User: The target is a bacterial molybdopterin synthase catalytic subunit: MKLTVRVQEADFNLQNEYDALLKDAENTGAVAAFVGRVRDRDTDTPLFHLFLEHYPEVTEHEIERIAHEAETRWPLTACTVIHRVGLLEADDQIVLVLTASEHRKAAFSAAEFLMDYLKTQAPFWKQERFSDGREHWVEAKQSDAEAADKWR

The starting minibinder is: MTALELLEEMAKAVEEGDYERASELAEELIEAIKEEIKNKEDRLSLIGEVFYFAKKRSSSPKLKIKPYMAKKELLEEAIEKLKAVQ

Folding the sequences together gives this model.
């Protein structure tokens, strides 16, 4: 399949990536798209920044491995995964997953699989920074591990 | 200690429930992999396996890792992969 994996500080544009995914494509009947965004918390102390780290080369390699695993499970024609790192603000885009297939079920299933595995297997670290100066490294969630386990 | 010996010590620590020790061994294991494994793809793959396990169990600030549930199968896969490249 056509595979694009990028880990970057710069934002991405959904329409541009959608068009690039489908360039010269044949027999693509469905595209699934997922965009993760920084949520502003409705609390007494709003989120000031979200800081994301990765392990260069290893993180990209792991995302590629996960995408190739999806290809073994579903008949994908193309896949794009773009994940941001660095300093992000509320409402910023974080991650884009695009999956293309002849059939909608394959596209949807692969997108869900990719997101479930990205959250648990790709080396990313997330630090919440609040307007009162507090900083917090976000811990892994049991619900994320359970979501990934359903694909085992 | 070799990368294989470190991974086996991690497996022992997980079996004993000593997840803090297992996470500390993960840092040593990453350095051993960098030293011993010359093929870049194998090195990146093995380090990725270590980060997955350490991310599940580490509260250590050295690795900046979120804890996850340990999976015995994932550790066994890492051991087999490491043996295959040695």
């Amino acid at each position: 399949m056509k595979l694009t994996v990028r880990v970057q500080e710069a934002d991405f544009n959904l329409q541009n990536e959608y068009d690039a995914l489908l360039k010269d494509a044949e027999n693509t009947g469905a595209v699934a798209a997922f965009v993760g965004r920084v949520r502003d918390r409705d609390t007494d102390t709003p989120l000031f920044h979200l800081f994301l780290e990765h392990y260069p080369e290893v993180t990209e390699h792991e995302i590629e491995r996960i995408a190739h695993e999806a290809e073994t499970r579903w008949p994908l024609t193309a896949c794009t995964v773009i994940h941001r790192v660095g300093l992000l603000e509320a409402d910023d885009q974080i991650v884009l997953v695009l999956t293309a297939s002849e059939h909608r079920k394959a596209a949807f299933s692969a997108a869900e699989f990719l997101m479930d595995y990205l959250k648990t297997q790709a080396p990313f670290w997330k630090q919440e920074r609040f307007s009162d100066g507090r900083e917090h490294w976000v811990e892994a969630k049991q619900s994320d591990a359970e979501a990934a386990d359903k694909w085992r | 200690m070799t990368a294989l010996e470190l991974l086996e010590e991690m497996a022992k620590a997980v079996e004993e429930g000593d997840y803090e020790r297992a996470s500390e061994l993960a840092e040593e294991l990453i350095e051993a992999i960098k030293e011993e494994i010359k093929n870049k793809e194998d090195r990146l793959s093995l380090i990725g396996e270590v980060f997955y396990f350490a991310k599940k169990r580490s509260s250590s600030p050295k690795l900046k890792i979120k804890p996850y549930m340990a999976k015995k199968e994932l550790l066994e896969e890492a051991i087999e992969k490491l043996k295959a490249v040695q």

How does it sit?

Advisor: All structures and binding changes here are computed by a predictive model, not measured. The binder's third helix supplies most contacts. Its Leu44 lies against target Glu57, Val58 and His61, Ile47 against target Val58, Phe51 against target Tyr55, Val58, Pro123 and Trp125, and Tyr52 against target Gln121. This design is the first reference, which a candidate displaces only by ranking higher.

User: Binder Lys34 hydrogen-bonds to target Tyr55. What about Lys34Val, with Leu44Glu in the third helix?

Advisor: Predicted affinity decreases sharply, and no reliable pose emerges. Glutamate may be repelled by target Glu57, while valine cannot keep the hydrogen bond; either could contribute.

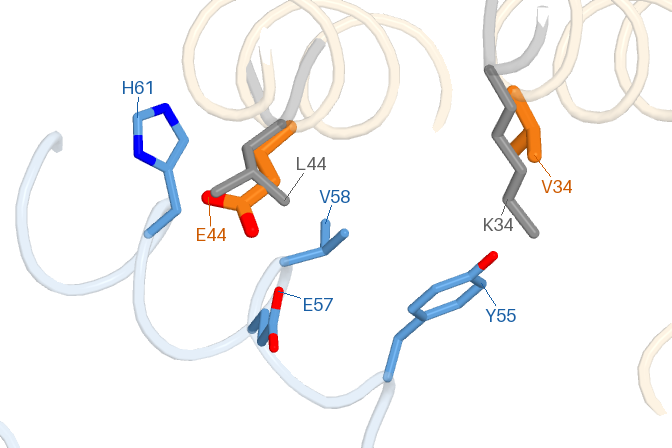
Leu44Glu and Lys34Val, with old side chains gray, new ones orange, and target Tyr55, Glu57, Val58 and His61 blue. Dashes in these pictures mark polar contacts in a single prediction; a bond that most other predictions lack is treated as absent in the text.

User: And Lys55Phe with Glu77Arg?

Advisor: Binder loop residue Lys55 grazes target Lys119 and Thr120; Glu77, in the binder's fourth helix, has no stable contact. The pair is predicted to be tolerated, leaving the reference unchanged. Phenylalanine meets target Trp125 in a shifted pose and hydrogen bonds form elsewhere, without net benefit.

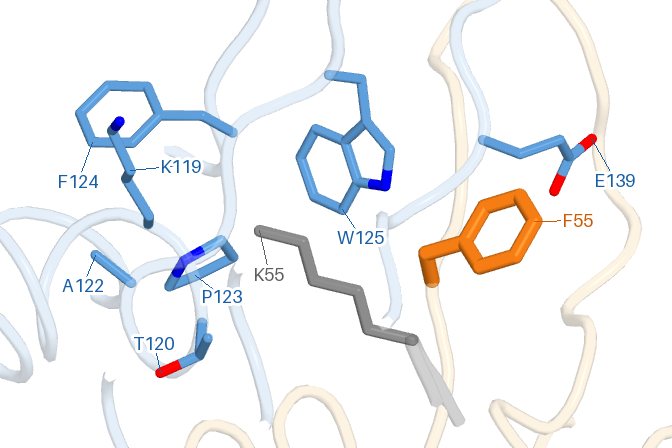
Lys55Phe with target Lys119, Thr120 and Trp125.

User: Binder Tyr68 rests on target Ala140, and binder Ile47 on target Val58. How do Ile47Lys and Tyr68Arg fare?

Advisor: They are predicted to be severely damaging, and the binder's placement becomes uncertain. Both put charge against nonpolar side chains, a plausible cost.

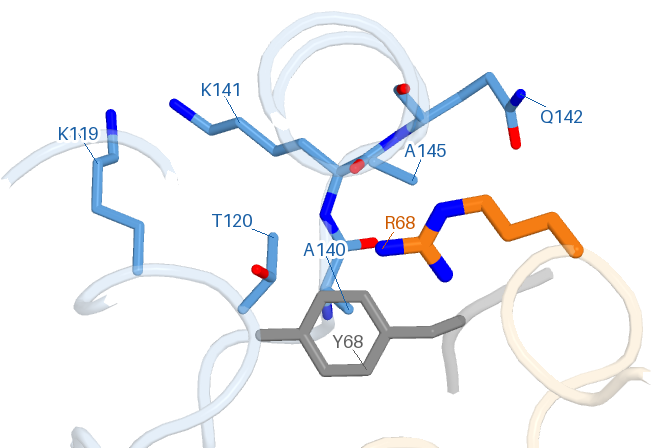
Tyr68Arg laid onto the earlier pose, near target Ala140 and Gln142.

User: What does Met69Phe do?

Advisor: This loop methionine has no lasting target contact. Predicted affinity holds level, so the replacement is not kept. The ring reaches target Thr120, Ala140 and Ala145, but the pose shifts, perhaps offsetting that packing.

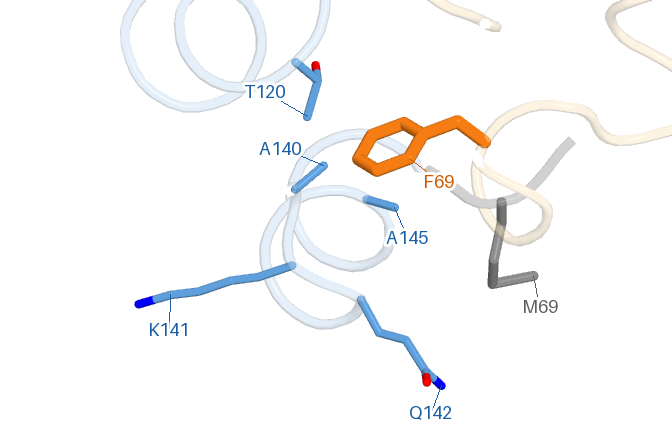
Met69Phe with target Thr120, Ala140 and Ala145.

User: Binder Lys64, in the second strand, has no regular target partner. What about Lys64Gly?

Advisor: Predicted affinity decreases, with no dependable pose. Contacts don't explain this, though glycine may loosen the strand.

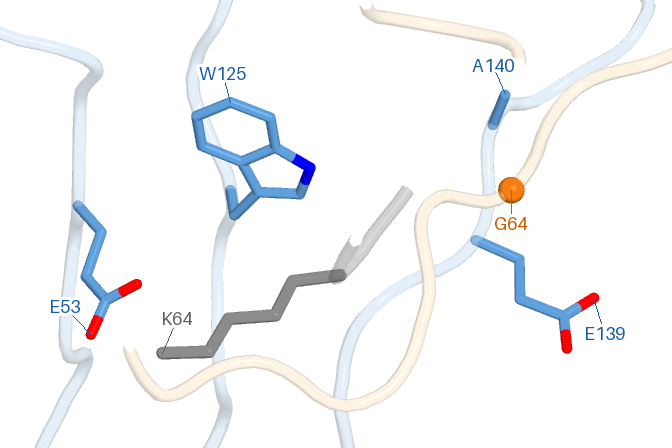
Lys64Gly laid onto the earlier pose, near target Trp125 and Glu139.

User: Binder Leu44 and Phe51 both touch target Val58. What of Leu44Ser with Phe51Leu?

Advisor: This candidate is predicted to be damaging and cannot be placed reliably. Shrinking both side chains probably leaves less nonpolar surface covered.

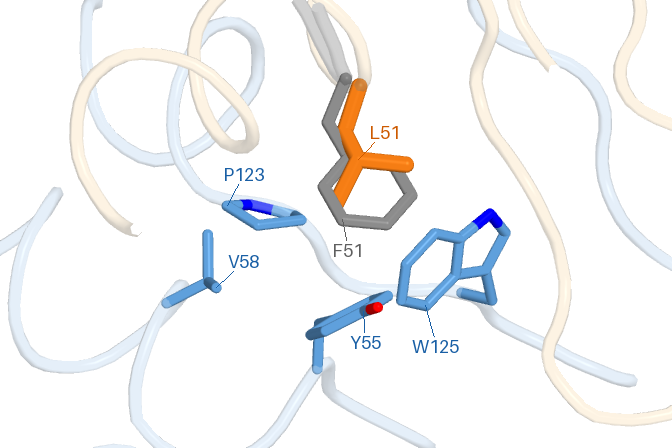
Phe51Leu with target Tyr55, Val58, Pro123 and Trp125.

User: And Ile47Val alone, at the contact with target Val58?

Advisor: Predicted affinity decreases, and the pose is uncertain. Valine is shorter and favors helices only weakly, so it may no longer fill this contact.

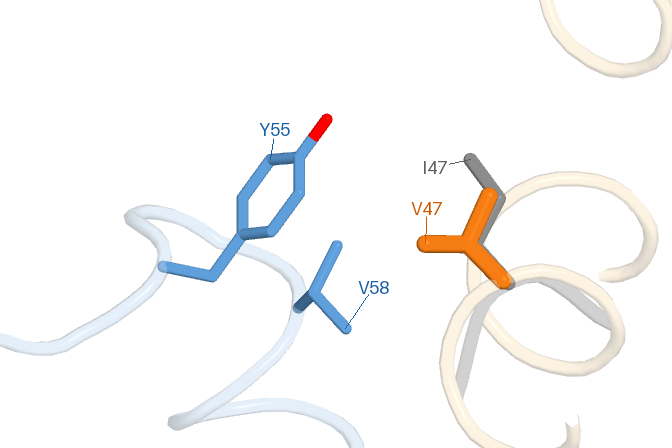
Ile47Val with target Tyr55 and Val58.

User: What about Lys40Arg with Leu44His?

Advisor: Binder Lys40 forms a salt bridge with target Glu57, which the leucine also touches. A large decrease in affinity is predicted, without a trustworthy pose. Arginine preserves the charge, making the more polar histidine the likelier cause, though neither is isolated.

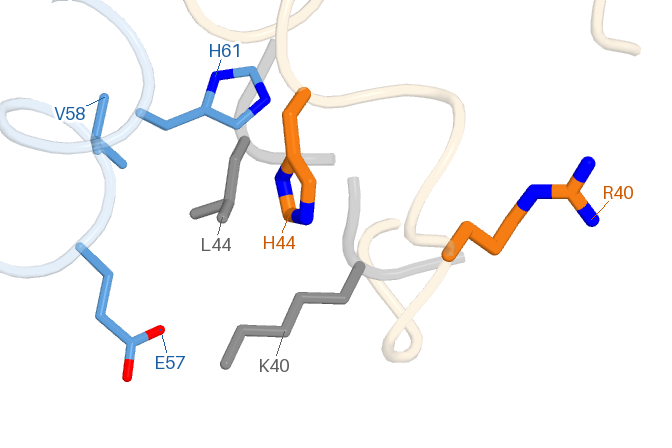
Leu44His and Lys40Arg laid onto the earlier pose, near target Glu57, Val58 and His61.

User: Binder Lys56, in the first strand, lacks a stable target contact. How does Lys56Asp fare?

Advisor: It is predicted to be advantageous and becomes the reference. Aspartate lies against target Glu139 and Ala140, hydrogen-bonding to the latter's backbone. Binder Lys64 now pairs with target Glu139, and binder Lys55 engages target Phe124 and Trp125. The shorter side chain may let this whole region settle closer.

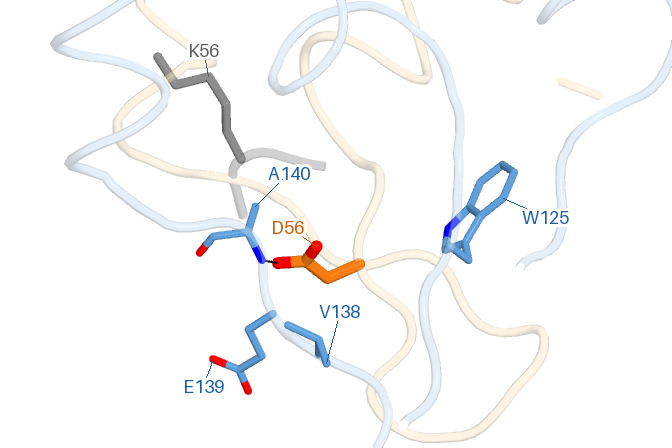
Lys56Asp near target Glu139 and Ala140, with the old binder laid onto the new pose.

User: What about Lys64Arg, at that salt bridge to target Glu139?

Advisor: Predicted affinity decreases. The bridge survives, and binder Glu77 gains another with target Arg152, so the contacts leave the loss unexplained.

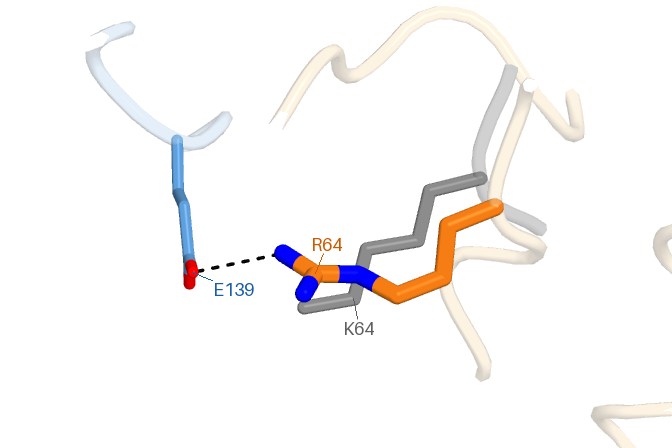
Lys64Arg with target Glu139.

User: And Leu44Ala with Lys55Met?

Advisor: The leucine covers target Glu57, Val58 and His61; the lysine bonds to the backbone of target Phe124. The pair is predicted to be strongly damaging. Alanine keeps only target Val58 and His61, while methionine touches target Pro123 and Trp125 but loses that bond. Binder Arg57 also loses its salt bridge to target Glu53. Thinner packing and lost polar contacts may both matter.

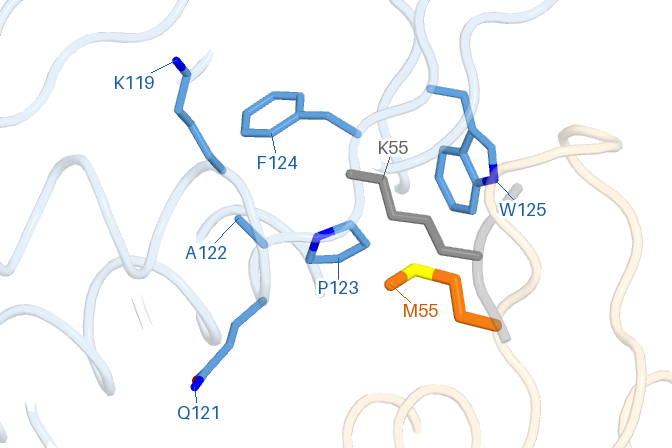
Lys55Met with target Pro123, Phe124 and Trp125.

User: In this reference, binder Lys34 only brushes target Tyr55, and binder Leu63 target Trp125. What about Lys34Trp with Leu63Ile?

Advisor: Predicted affinity decreases steeply. Tryptophan packs against and hydrogen-bonds to target Tyr55, but isoleucine loses contact and binder Lys71 approaches target Arg152. That repulsion might contribute, though the cause is unclear.

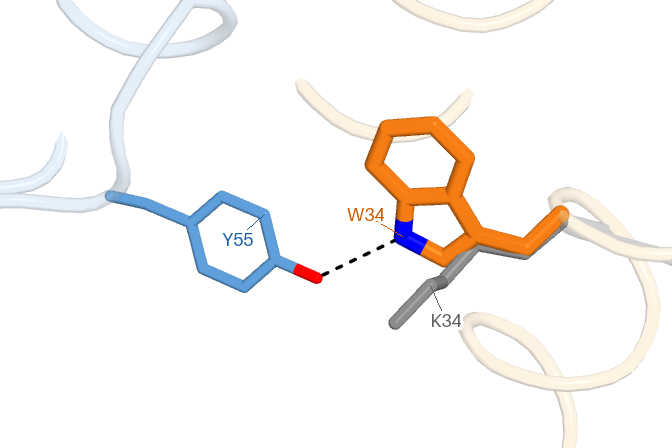
Lys34Trp with target Tyr55.

User: Binder Met69 now touches target Ala145. What does Met69Ser do?

Advisor: It is predicted to be tolerated, and the reference stands. Serine gives up the contact, suggesting methionine adds little here.

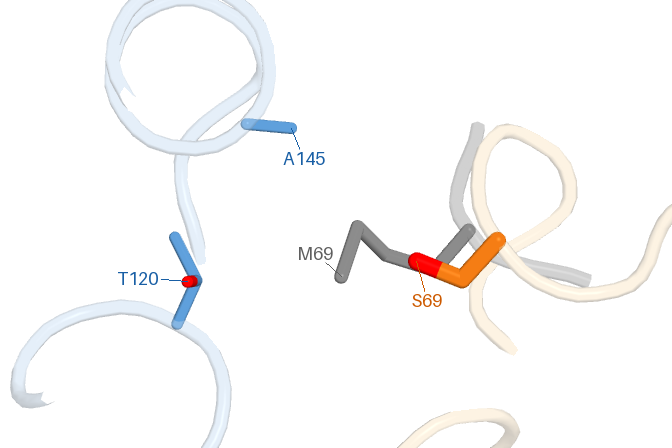
Met69Ser with target Thr120 and Ala145.

User: Binder Asp56 and Lys64 both engage target Glu139. How about Asp56Leu with Lys64Arg?

Advisor: The predicted loss of affinity is large. The pose shifts, leucine moves onto target Thr120, and arginine finds no partner. Lys64Arg alone costs less, so losing aspartate's hydrogen bond probably adds to the damage.

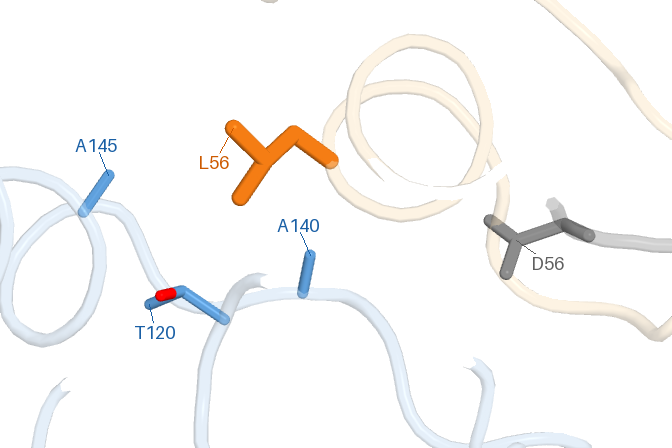
Asp56Leu near target Thr120 and Ala140, with the old binder laid onto the new pose.

User: Binder loop residues Lys66 and Met69 touch target Ala140 and Ala145, respectively. What about Lys66Asn with Met69Phe?

Advisor: Predicted affinity increases greatly, and both join Asp56 in the reference. Asparagine hydrogen-bonds to the backbone of target Ala140, while phenylalanine covers target Thr120, Ala140 and Ala145. Binder Tyr52 and Lys55 also reach target Thr120. Bond and ring may anchor the loop together; Met69Phe alone is neutral in the starting design, so neither earns sole credit.

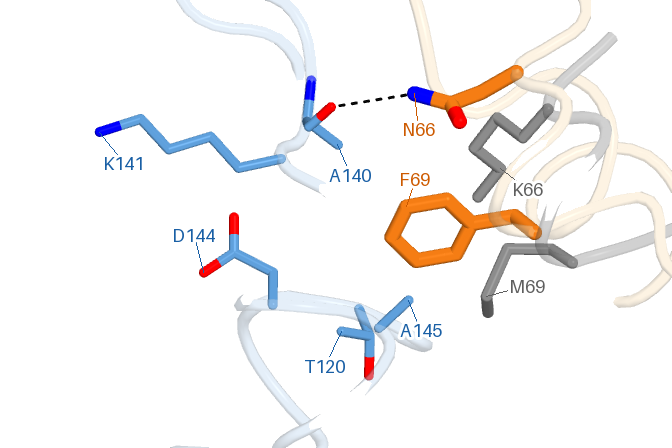
Met69Phe and Lys66Asn with target Thr120, Ala140 and Ala145.

User: And Phe51Leu alone, where the ring meets target Tyr55, Val58, Pro123 and Trp125?

Advisor: Predicted affinity is essentially unchanged, so the reference keeps phenylalanine. Leucine retains those partners except Val58, which apparently suffices. This points toward serine as the problem in the earlier pairing with Leu44Ser, although the background differs.

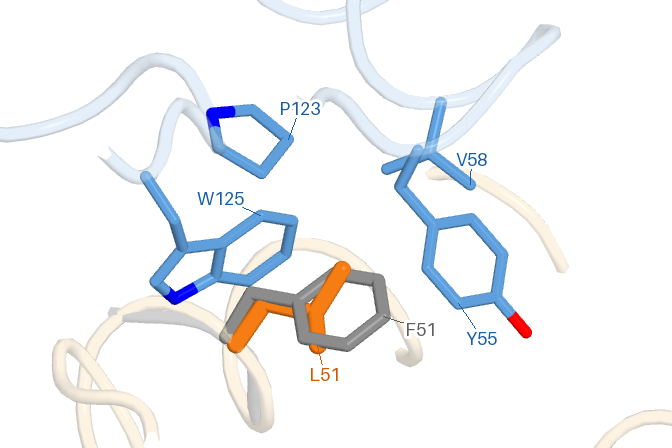
Phe51Leu with target Tyr55, Val58, Pro123 and Trp125.

User: What of Lys34Thr with Tyr52Glu?

Advisor: Here the lysine hydrogen-bonds to target Tyr55, and the tyrosine lies on target Thr120 and Gln121. The candidate is predicted to be very damaging. Threonine loses contact, and glutamate pairs with target Arg65 but sits near target Glu62. Lost contacts and repulsion may outweigh the new bridge.

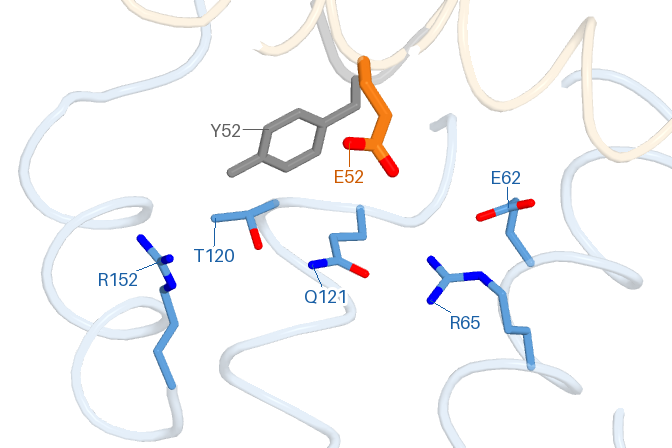
Tyr52Glu with target Glu62, Arg65, Thr120 and Gln121.

User: How does Leu44Phe fare against target Glu57, Val58 and His61?

Advisor: It is predicted to be tolerated but is not carried forward. The ring keeps those partners, although binder Lys40 loses its salt bridge. A bulky nonpolar side chain seems to be what matters.

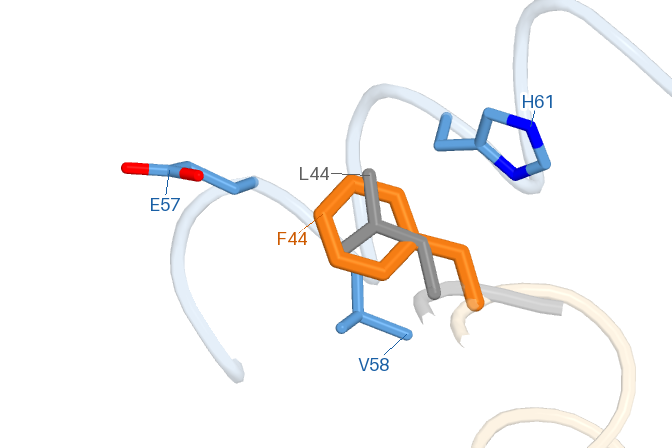
Leu44Phe with target Glu57, Val58 and His61.

User: Binder Lys40 pairs with target Glu57, while binder Pro61, in the second strand, has no persistent contact. What about Lys40Glu with Pro61Gly?

Advisor: Predicted affinity increases, making this the reference. Glutamate sits near the like-charged target Glu57, and glycine just grazes target Trp137, so contacts don't explain the gain. Removing proline might relax the strand, but the two effects cannot be separated.

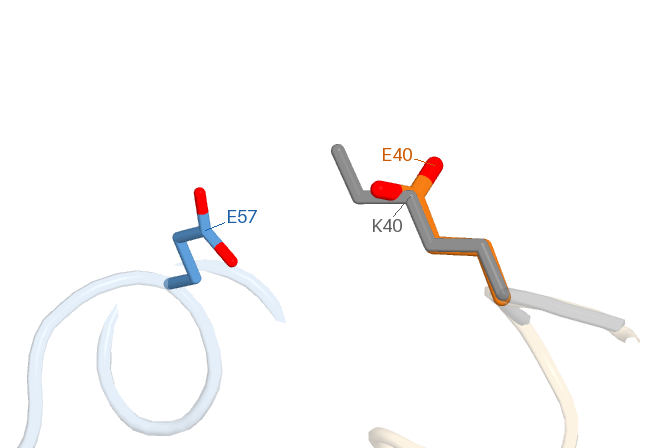
Lys40Glu with target Glu57.

User: Which design ranks highest overall?

Advisor: The one carrying Lys40Glu, Lys56Asp, Pro61Gly, Lys66Asn and Met69Phe, with a confidently modelled interface and predicted affinity far above the start: MTALELLEEMAKAVEEGDYERASELAEELIEAIKEEIKNEEDRLSLIGEVFYFAKDRSSSGKLKINPYFAKKELLEEAIEKLKAVQ

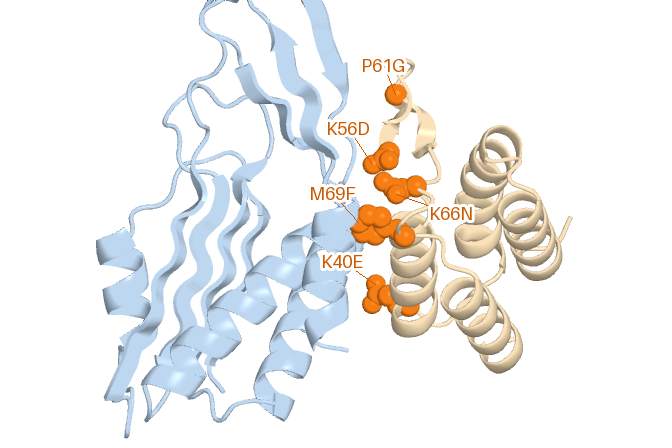
The final complex, with the target pale blue, the binder pale orange, and side chains that differ from the start as orange spheres.

User: What does this target want from a binder?

Advisor: The predictions favor a nonpolar helix face over the patch around target Val58 and Pro123: leucine or phenylalanine at binder positions 44 and 51, and isoleucine at 47. Beside them, binder Tyr52 covers target Thr120 and Gln121.

They also favor hydrogen bonds to the backbone of target Ala140 from the binder's short, polar Asp56 and Asn66, with its Phe69 packed alongside. Binder Lys55 bonds to the backbone of target Thr120 and Ala122, while binder Arg57, Lys64 and Lys71 pair with target Glu53, Glu139 and Asp149, respectively.

The predictions disfavor valine at binder position 47 and either glycine or arginine at 64. Small or polar residues at 44, charge at 47 or 52, and leucine at 56 also look best avoided, though that evidence comes from paired replacements.